Shaping a nanobody against an HxlR-type helix-turn-helix protein

The target is an HTH hxlR-type domain-containing protein from Exiguobacterium, possibly just one domain of it. Its binding site spans helices, strands and loops, mixing positively charged side chains with small nonpolar patches.

Target sequence: MSKFSIPVEAALKVIGGKWKVVILCHLFKDKYRTSELKRLMPNVSQKMLVQQLRELEQDGVIRRVIYHQAPPKVEYELTDYGRSLKSTMDVLCDWGEQHLQNEHLKNSC

Starting nanobody sequence: EVQLQASGGGLVQAGGSLRLSCAASRSDLRFWDMGWYRQAPGKQRELVASIADNGETNYPDSVKGRFAISRDNAENTVYLQMNSLKPEDTAVYYCNTLDEYDDPFWGQGTQVTVSS

Folding the sequences together gives this model.
């Protein structure tokens, strides 16, 4: 059983790191194949992307859906639990937009 | 990259049995889904058996109870045991796995012919 001194640590266990938040932002818009996510995120390595997806799946935030057809197709999508992060991500995105505007004002000399 | 080699096809009389095997060339595929598909002349390729990394299997009604998929993780090999074969099972059989981008990779087909 995990113990955290501050509850935000529990959130970071699930969505922390460089890439998981970015993956989630894309998945709020649509479901995607691994190769489509790689094209949307060209700076992540193939190995790292696969690892991040597996960790998000293990934490119950996304699911890997196999369509049994010829050829088979695999997509990733948010679970209901993963969708519960929407408002949190919106607040983070809003803060990030304001932060970028402040940097633009600093550079507008 | 993934390389798949399917073998074990041949000519068999109706009611007979065959065992197909599909060996994968990469050891790191032991946790990916694998499946068997078939294509009869003039028809589209169809699933006949799949096995997930957790061992869960799936079969269409046309072969359920007659075909059994299994996997040997130590050998990176998937098998298809085909029993009670019928002429309608005549087809080229293909094995399939998914690459690290979850795109399909196909083995070479093996011909199964069931005579009446």
């Amino acid at each position: 059983m995990s113990k955290f001194s501050i509850p935000v640590e529990a959130a970071l266990k699930v969505i922390g790191g460089k890439w998981k938040v970015v993956i989630l932002c894309h998945l709020f818009k649509d479901k995607y194949r691994t190769s489509e996510l790689k094209r949307l995120m060209p700076n992540v390595s193939q190995k790292m992307l696969v690892q991040q997806l597996r960790e998000l799946e293990q934490d119950g935030v996304i699911r890997r859906v196999i369509y049994h057809q010829a050829p088979p197709k695999v997509e990733y999508e948010l679970t209901d639990y993963g969708r519960s992060l929407k408002s949190t991500m919106d607040v983070l995105c809003d803060w990030g937009e304001q932060h970028l505007q402040n940097e633009h004002l600093k550079n507008s000399c | 990259e993934v390389q798949l080699q399917a073998s074990g096809g041949g000519l068999v009389q109706a009611g007979g049995s065959l065992r197909l095997s599909c060996a994968a060339s990469r050891s790191d595929l032991r946790f990916w889904d694998m499946g068997w598909y078939r294509q009869a002349p003039g028809k589209q390729r169809e699933l006949v058996a799949s096995i997930a990394d957790n061992g869960e299997t799936n079969y269409p009604d046309s072969v359920k109870g007659r075909f059994a998929i299994s996997r040997d993780n130590a050998e990176n090999t998937v098998y298809l045991q085909m029993n009670s074969l019928k002429p309608e099972d005549t087809a080229v059989y293909y094995c399939n796995t998914l690459d690290e981008y979850d795109d399909p990779f196909w083995g070479q087909g093996t011909q199964v012919t069931v005579s009446s």

No experiment stands behind the structures or binding outcomes described here; all are predictions. Residues are numbered sequentially along each chain, not by an antibody scheme. Each variant is made from, and compared with, the best design so far, called the parent.

1. In the binder, CDR1 Asp33 forms a salt bridge with target Arg64 and rests against Ile66, while CDR3 Asp103 has no stable contact. What does D33G/D103G do? It is expected to reduce affinity. No reliable binding pose emerges; losing the charge pair or loosening two loops with glycine could be responsible.

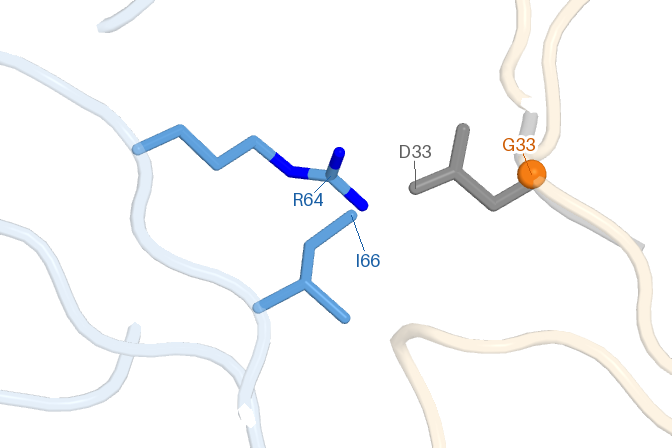
D33G overlaid on the parent's pose, with the old side chain gray, the new residue orange, and target Arg64 and Ile66 blue. Throughout, dashed lines are the polar contacts of just the one model drawn; the description keeps to bonds found in a majority of the models.

2. Pro104 in CDR3 lies against target Pro71 and Pro72. How does P104S fare? This replacement is predicted to boost binding and is carried forward. Serine only grazes the prolines, but binder Leu98 gains contact with target Val74, and binder Trp106 with target Ala70. Removing the rigid ring may let these neighbors settle closer.

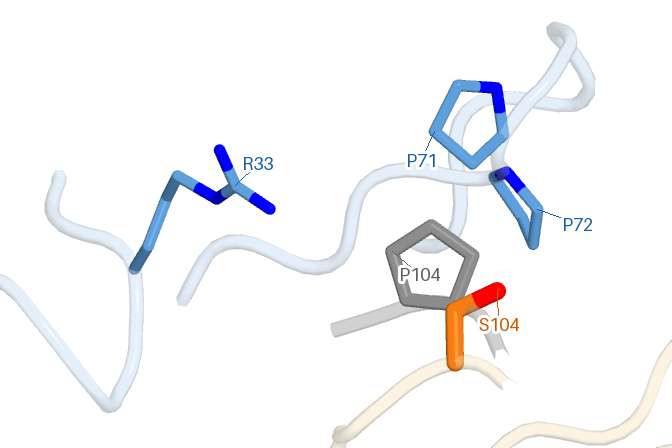
P104S beside target Arg33, Pro71 and Pro72.

3. CDR3 Asp102 hydrogen-bonds to target Thr34 and Tyr76, pairs with Arg64 and touches Val74. Binder Ser50, in CDR2, and Asp103 brush target His68 and Gln46, respectively. What follows from S50G/D102N/D103G? The combination is predicted to be severely damaging and cannot be placed reliably. Asparagine keeps aspartate's shape without its charge, suggesting a lost salt bridge, though the glycines may contribute.

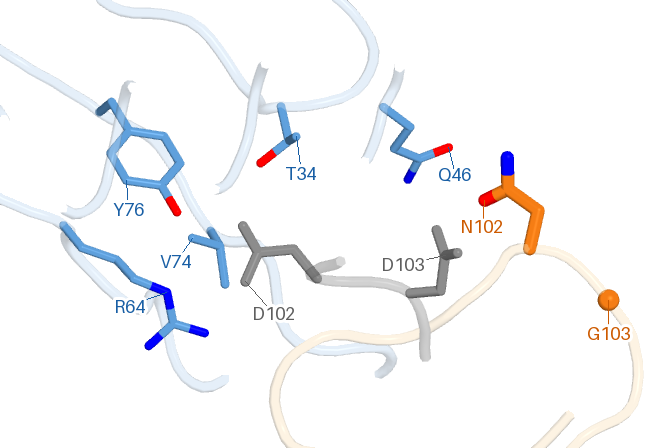
D102N/D103G overlaid on the parent's pose, near target Thr34, Gln46, Arg64, Val74 and Tyr76.

4. CDR3 Leu98 sits against target Pro72 and Val74, while binder Asp102 holds its polar network. What about L98W/D102V? It is expected to reduce affinity sharply. The pose is uncertain, but valine cannot supply aspartate's charge or side-chain hydrogen bonds, and tryptophan may be too bulky here.

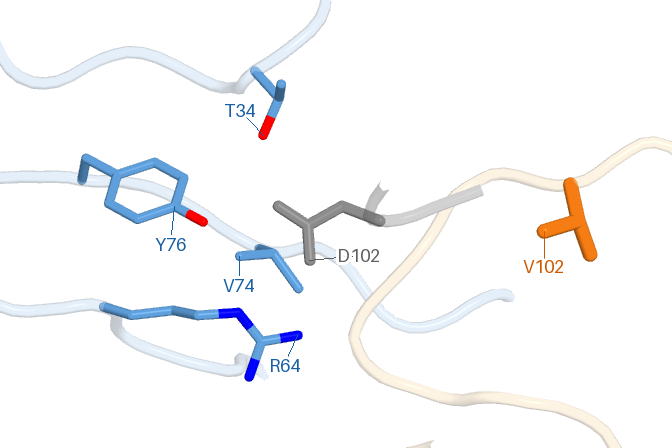
D102V overlaid on the parent's pose, near target Thr34, Arg64, Val74 and Tyr76.

5. CDR3 Glu100 skims target Val50 and Arg54, and binder Leu98 covers target Pro72 and Val74. How does L98F/E100D compare? It is predicted to diminish binding greatly, leaving no dependable pose. Although nonpolar character and charge are preserved, a wider ring or a shorter acid may fit poorly.

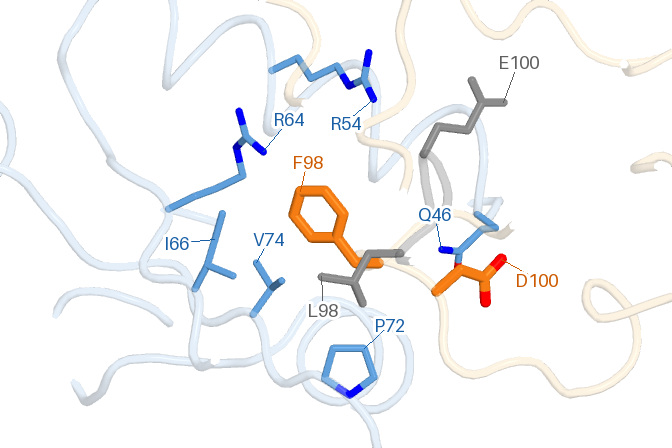
L98F/E100D with target residues including Arg54, Pro72 and Val74.

6. CDR2 Asn58 lightly touches target His68, and CDR3 Tyr101 leans on target Gln46 and Val50. What happens with N58Y/Y101R? The pair is predicted to be highly damaging. Without a trustworthy pose the cause is unclear, though an added arginine may be unwelcome at an already positive site.

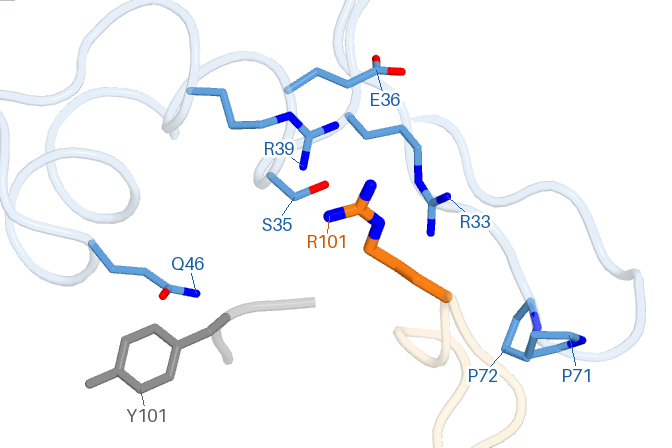
Y101R overlaid on the parent's pose, with target residues including Arg33, Arg39 and Gln46.

7. With binder Leu98 against target Pro72 and Val74, and binder Tyr101 against target Gln46 and Val50, what does L98F/Y101P bring? It is expected to reduce affinity, and its placement is unresolved. Proline may constrain CDR3 awkwardly, while this second setback with Phe98 suggests, without proving, that leucine fits better.

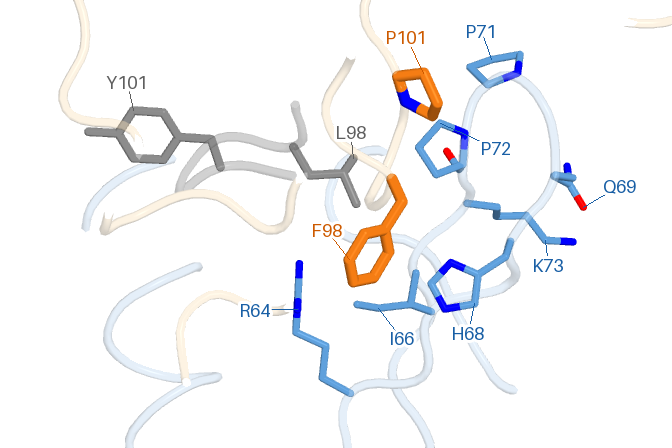
L98F/Y101P overlaid on the parent's pose, with target residues including Ile66, Pro71 and Pro72.

8. Trp32 in CDR1 makes no lasting contact with the target. What is the effect of W32L alone? It is predicted to diminish binding. Leucine makes no lasting contact either, so the interface does not explain the result.

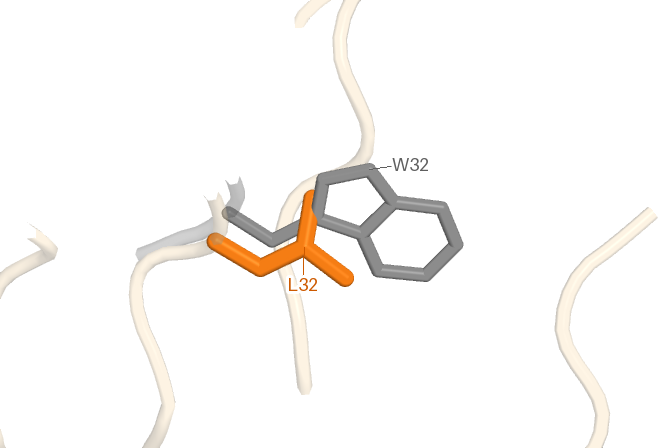
W32L, with no target residue close enough to draw.

9. Binder Asp33 and Asp102 both form salt bridges with target Arg64. What if D33E/D102E lengthens each by one carbon? The change is predicted to be damaging and yields no convincing pose. Both charges survive, so the reach of one or both acids probably matters too.

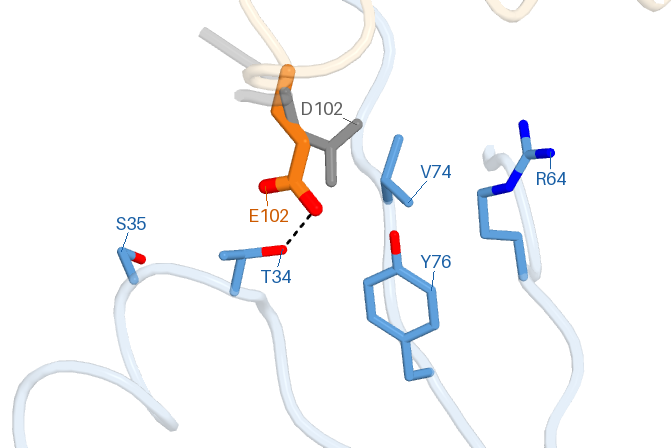
D102E among target Thr34, Ser35, Arg64, Val74 and Tyr76.

10. Binder Asp33 meets target Arg64 and Ile66, and binder Tyr101 meets target Gln46 and Val50. Where does D33Y/Y101N lead? It is expected to enhance affinity and becomes the parent. Tyr33 lies against target Ile66, His68 and Pro72 and hydrogen-bonds to His68, while Asn101 makes only glancing contacts. Binder Trp32 now reaches target Arg64, Ile66 and Val74. This broader CDR1 packing may outweigh losing both Arg64 salt bridges and the contact of binder Leu98 with target Val74, though neither replacement is tested alone.

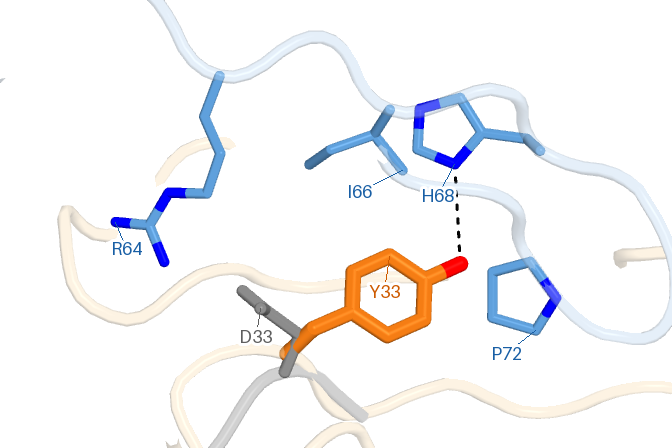
D33Y beside target Arg64, Ile66, His68 and Pro72.

11. CDR1 Arg30 has no stable partner, its neighbor Trp32 covers target Arg64, Ile66 and Val74, and binder Asn58 now hydrogen-bonds to target His68. How does R30I/W32L/N58Y do? It is predicted to be tolerated, with binding about unchanged, and the parent stays. Ile30 grazes target Arg54, Leu32 keeps only Arg64, and Tyr58 touches His68 without the hydrogen bond. A new salt bridge from binder Asp53 to target Arg64 may offset bonds that CDR3 loses to target Thr34 and Arg54.

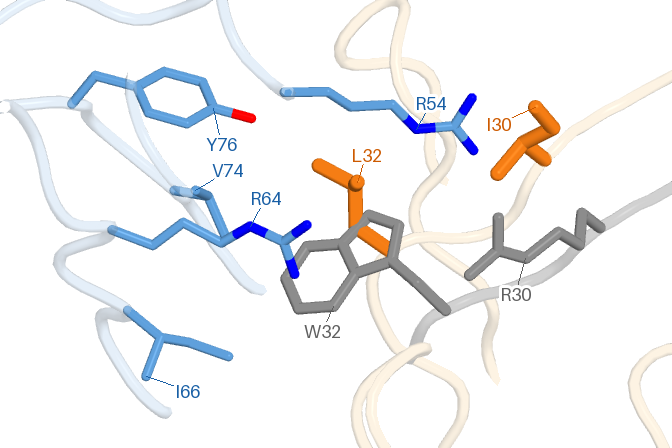
R30I/W32L with target Arg54, Arg64, Ile66, Val74 and Tyr76.

12. CDR1 Leu29 lacks a steady contact, whereas Trp32 spans target Arg64, Ile66 and Val74. What comes of L29F/W32L? This variant is expected to reduce affinity. Phe29 finds no partner; Leu32 gives up target Ile66 but adds a backbone hydrogen bond with Arg64. Binder Asp102 also loses its salt bridge to target Arg54, which may contribute.

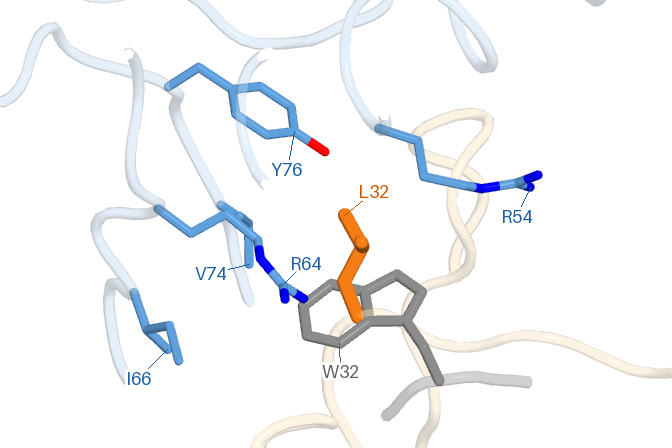
W32L near target Arg54, Arg64, Ile66, Val74 and Tyr76.

13. Binder Trp32 occupies that same patch, and CDR2 Asp53 just reaches target Arg64. What does W32M/D53Q change? It is predicted to diminish binding. Met32 holds no steady contact and Gln53 remains peripheral. The lost packing plausibly costs more than binder Asp102 recovers by pairing with target Arg64 again.

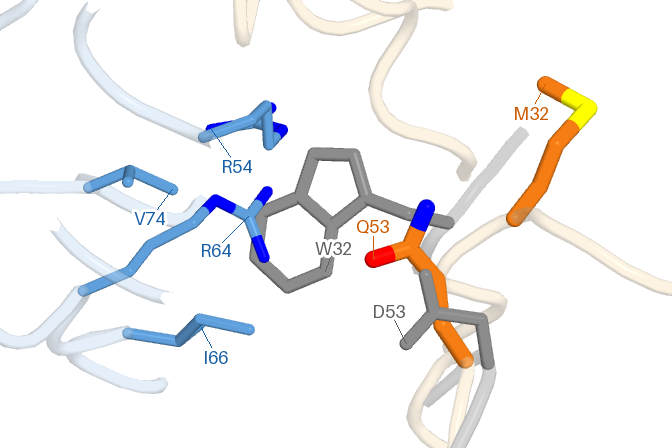
W32M/D53Q with target Arg54, Arg64, Ile66 and Val74.

14. Binder Asn58 bonds to target His68, while binder Asp102 pairs with target Arg54, bonds to Thr34 and Tyr76, and touches Val74. How does N58A/D102Q turn out? It is predicted to be very damaging, with no reliable pose. Alanine cannot make asparagine's side-chain hydrogen bonds and glutamine has no charge; either loss could matter.

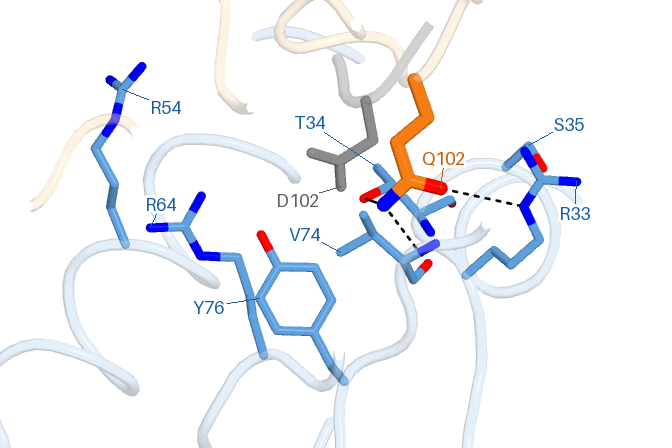
D102Q with target residues including Thr34, Arg54, Val74 and Tyr76.

15. CDR1 Phe31 has no persistent contact, and adjacent Trp32 rests on target Arg64, Ile66 and Val74. What about F31I/W32L? The pair is predicted to be advantageous and is kept. Ile31 also lacks a partner, Leu32 touches target Arg64 and Val74, and the pose shifts. Binder Arg30 gains a salt bridge with target Glu57 but approaches the like-charged Arg54 and Arg64, while binder Asn58 and Glu100 lose hydrogen bonds. Since earlier W32L variants bring no gain, Ile31 may help by reshaping CDR1.

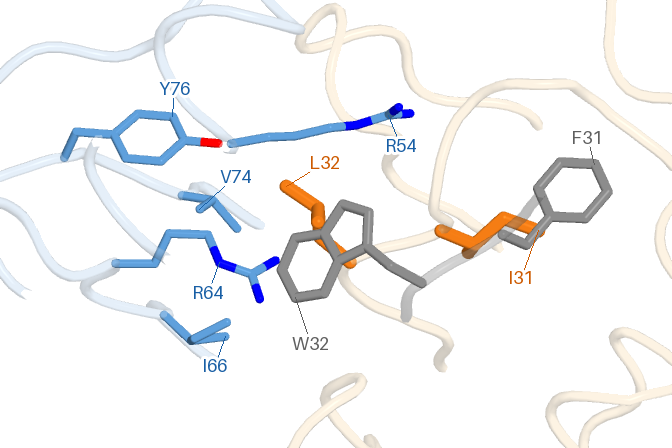
F31I/W32L near target Arg54, Arg64, Ile66, Val74 and Tyr76.

16. Binder Ser50 now hydrogen-bonds to target His68, CDR3 Asn96 brushes target Pro72, and binder Asp102 pairs with target Arg33 and bonds to Ser35. What results from S50G/N96A/D102Y? It is expected to reduce affinity greatly, and no clear pose emerges. Removing the serine hydroxyl and the acid probably weakens two separate attachment points.

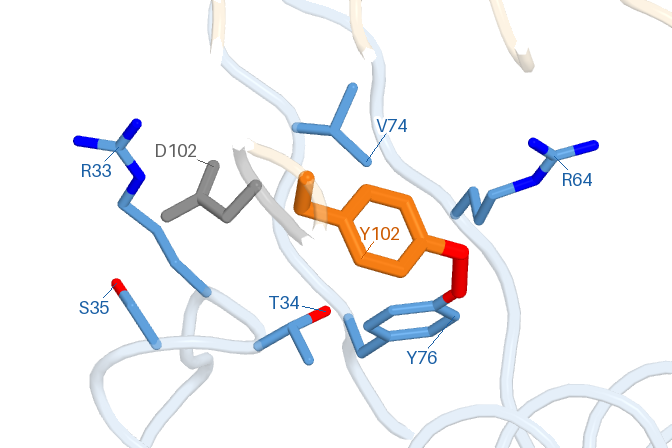
D102Y with target residues including Arg33, Thr34 and Ser35.

17. Binder Leu29 skims target Val50 and Arg54, binder Leu32 touches target Arg64 and Val74, and binder Asn58 rests on target His68. How does L29F/L32F/N58Y fare? It is predicted to diminish binding sharply. Phe29 has no stable contact, while Phe32 and Tyr58 keep their predecessors' partners. Binder Arg30 loses target Glu57, and target His68 loses its packing with binder Tyr33 and its bond to Ser50. The larger rings together may displace neighboring contacts.

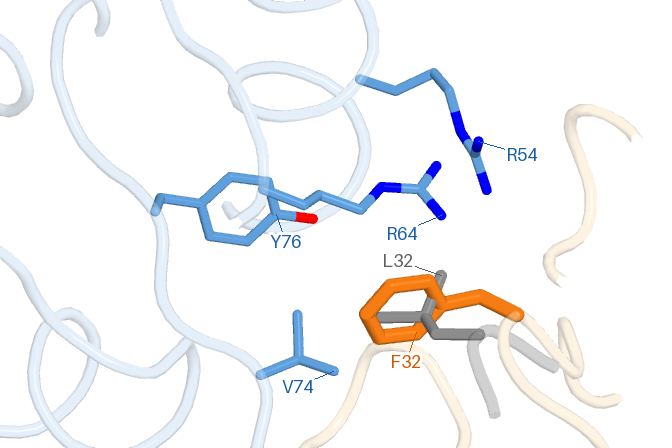
L32F beside target Arg54, Arg64, Val74 and Tyr76.

18. CDR1 Asp28 makes a backbone hydrogen bond with target Arg54, and CDR2 Ala52 sits against target Ile66. What does D28I/A52D do? It is predicted to be damaging. Ile28 loses contact and Asp52 scarcely reaches target Arg64. Despite new hydrogen bonds elsewhere, binder Arg30 parts from target Glu57, and binder Leu32 from target Arg64. An acid may suit the nonpolar Ile66 surface poorly, or CDR1 may lose its seating.

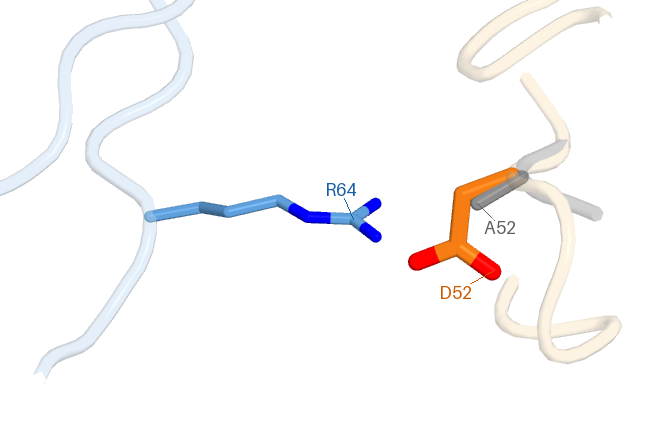
A52D near target Arg64, with the parent overlaid on the variant's pose.

19. Binder Leu29 grazes target Val50 and Arg54, while binder Ser50 and Asn58 both touch target His68, the serine with a hydrogen bond. What follows from L29F/S50H/N58Y? It is expected to enhance affinity and is carried forward. Phe29 settles against target Lys47 and Val50; His50 and Tyr58 both contact His68, with His50 preserving the hydrogen bond. Binder Tyr33 trades target His68 and Pro72 for Val74, and binder Ala52 leaves target Ile66. Variant 17 shares two of these replacements, so the contrast points to adding His50, retaining Leu32, or both.

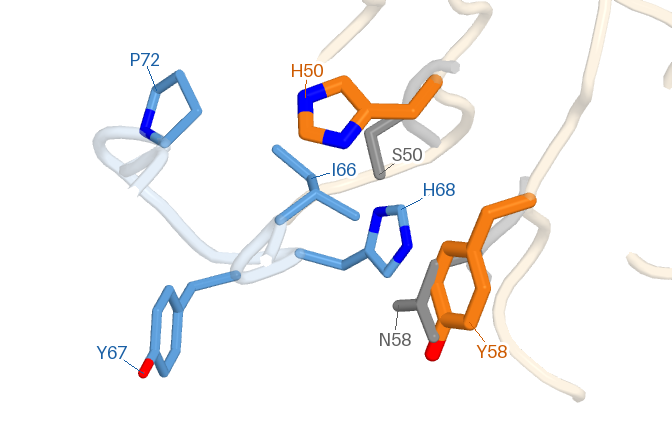
S50H/N58Y with target Ile66, Tyr67, His68 and Pro72.

Variant 19 is the best design overall, carrying L29F/F31I/W32L/D33Y/S50H/N58Y/Y101N/P104S. It is predicted to boost binding greatly over the start, and its interface is modelled with confidence.

Final sequence: EVQLQASGGGLVQAGGSLRLSCAASRSDFRILYMGWYRQAPGKQRELVAHIADNGETYYPDSVKGRFAISRDNAENTVYLQMNSLKPEDTAVYYCNTLDENDDSFWGQGTQVTVSS

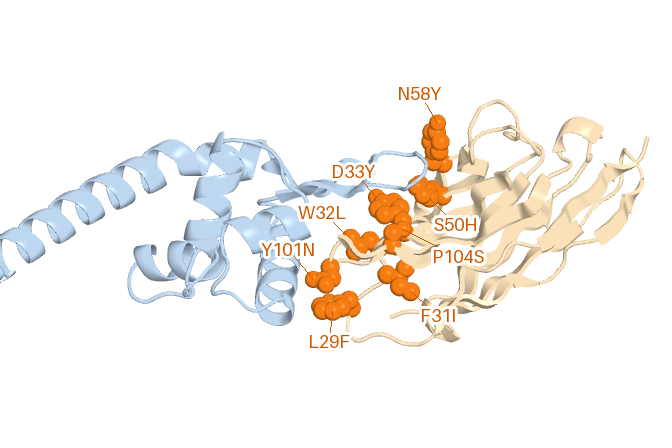
The final complex, with the target pale blue, the binder pale orange and side chains that differ from the start as orange spheres.

The predictions favor acidic binder residues facing the target's positive charges: Asp28 with target Lys47, Asp53 with target Arg64, Glu100 with target Arg54, and Asp102 with target Arg33. Asp102 has the most support. Its partner changes with the pose, yet every variant replacing it is expected to reduce affinity, although each also carries other replacements.

For packing, the predictions favor binder Phe29 against target Lys47 and Val50, binder Leu32 against target Arg64, and binder Tyr33 against target Ile66 and Val74. Target His68 suits a hydrogen-bonding ring at binder position 50, accompanied by Tyr58 and framework Leu47. Binder Leu98 and framework Tyr37 and Trp106 cover the target's stretch from Gln69 to Val74, with serine preferred to proline at binder position 104.

The predictions disfavor combinations that remove the binder's Asp102, put an aromatic ring at 98, or introduce loop glycines. Other choices depend on their neighbors: Phe29, Leu32 and Tyr58 all appear in setbacks as well as gains, so they are favored as parts of this combination, alongside Ile31 and His50.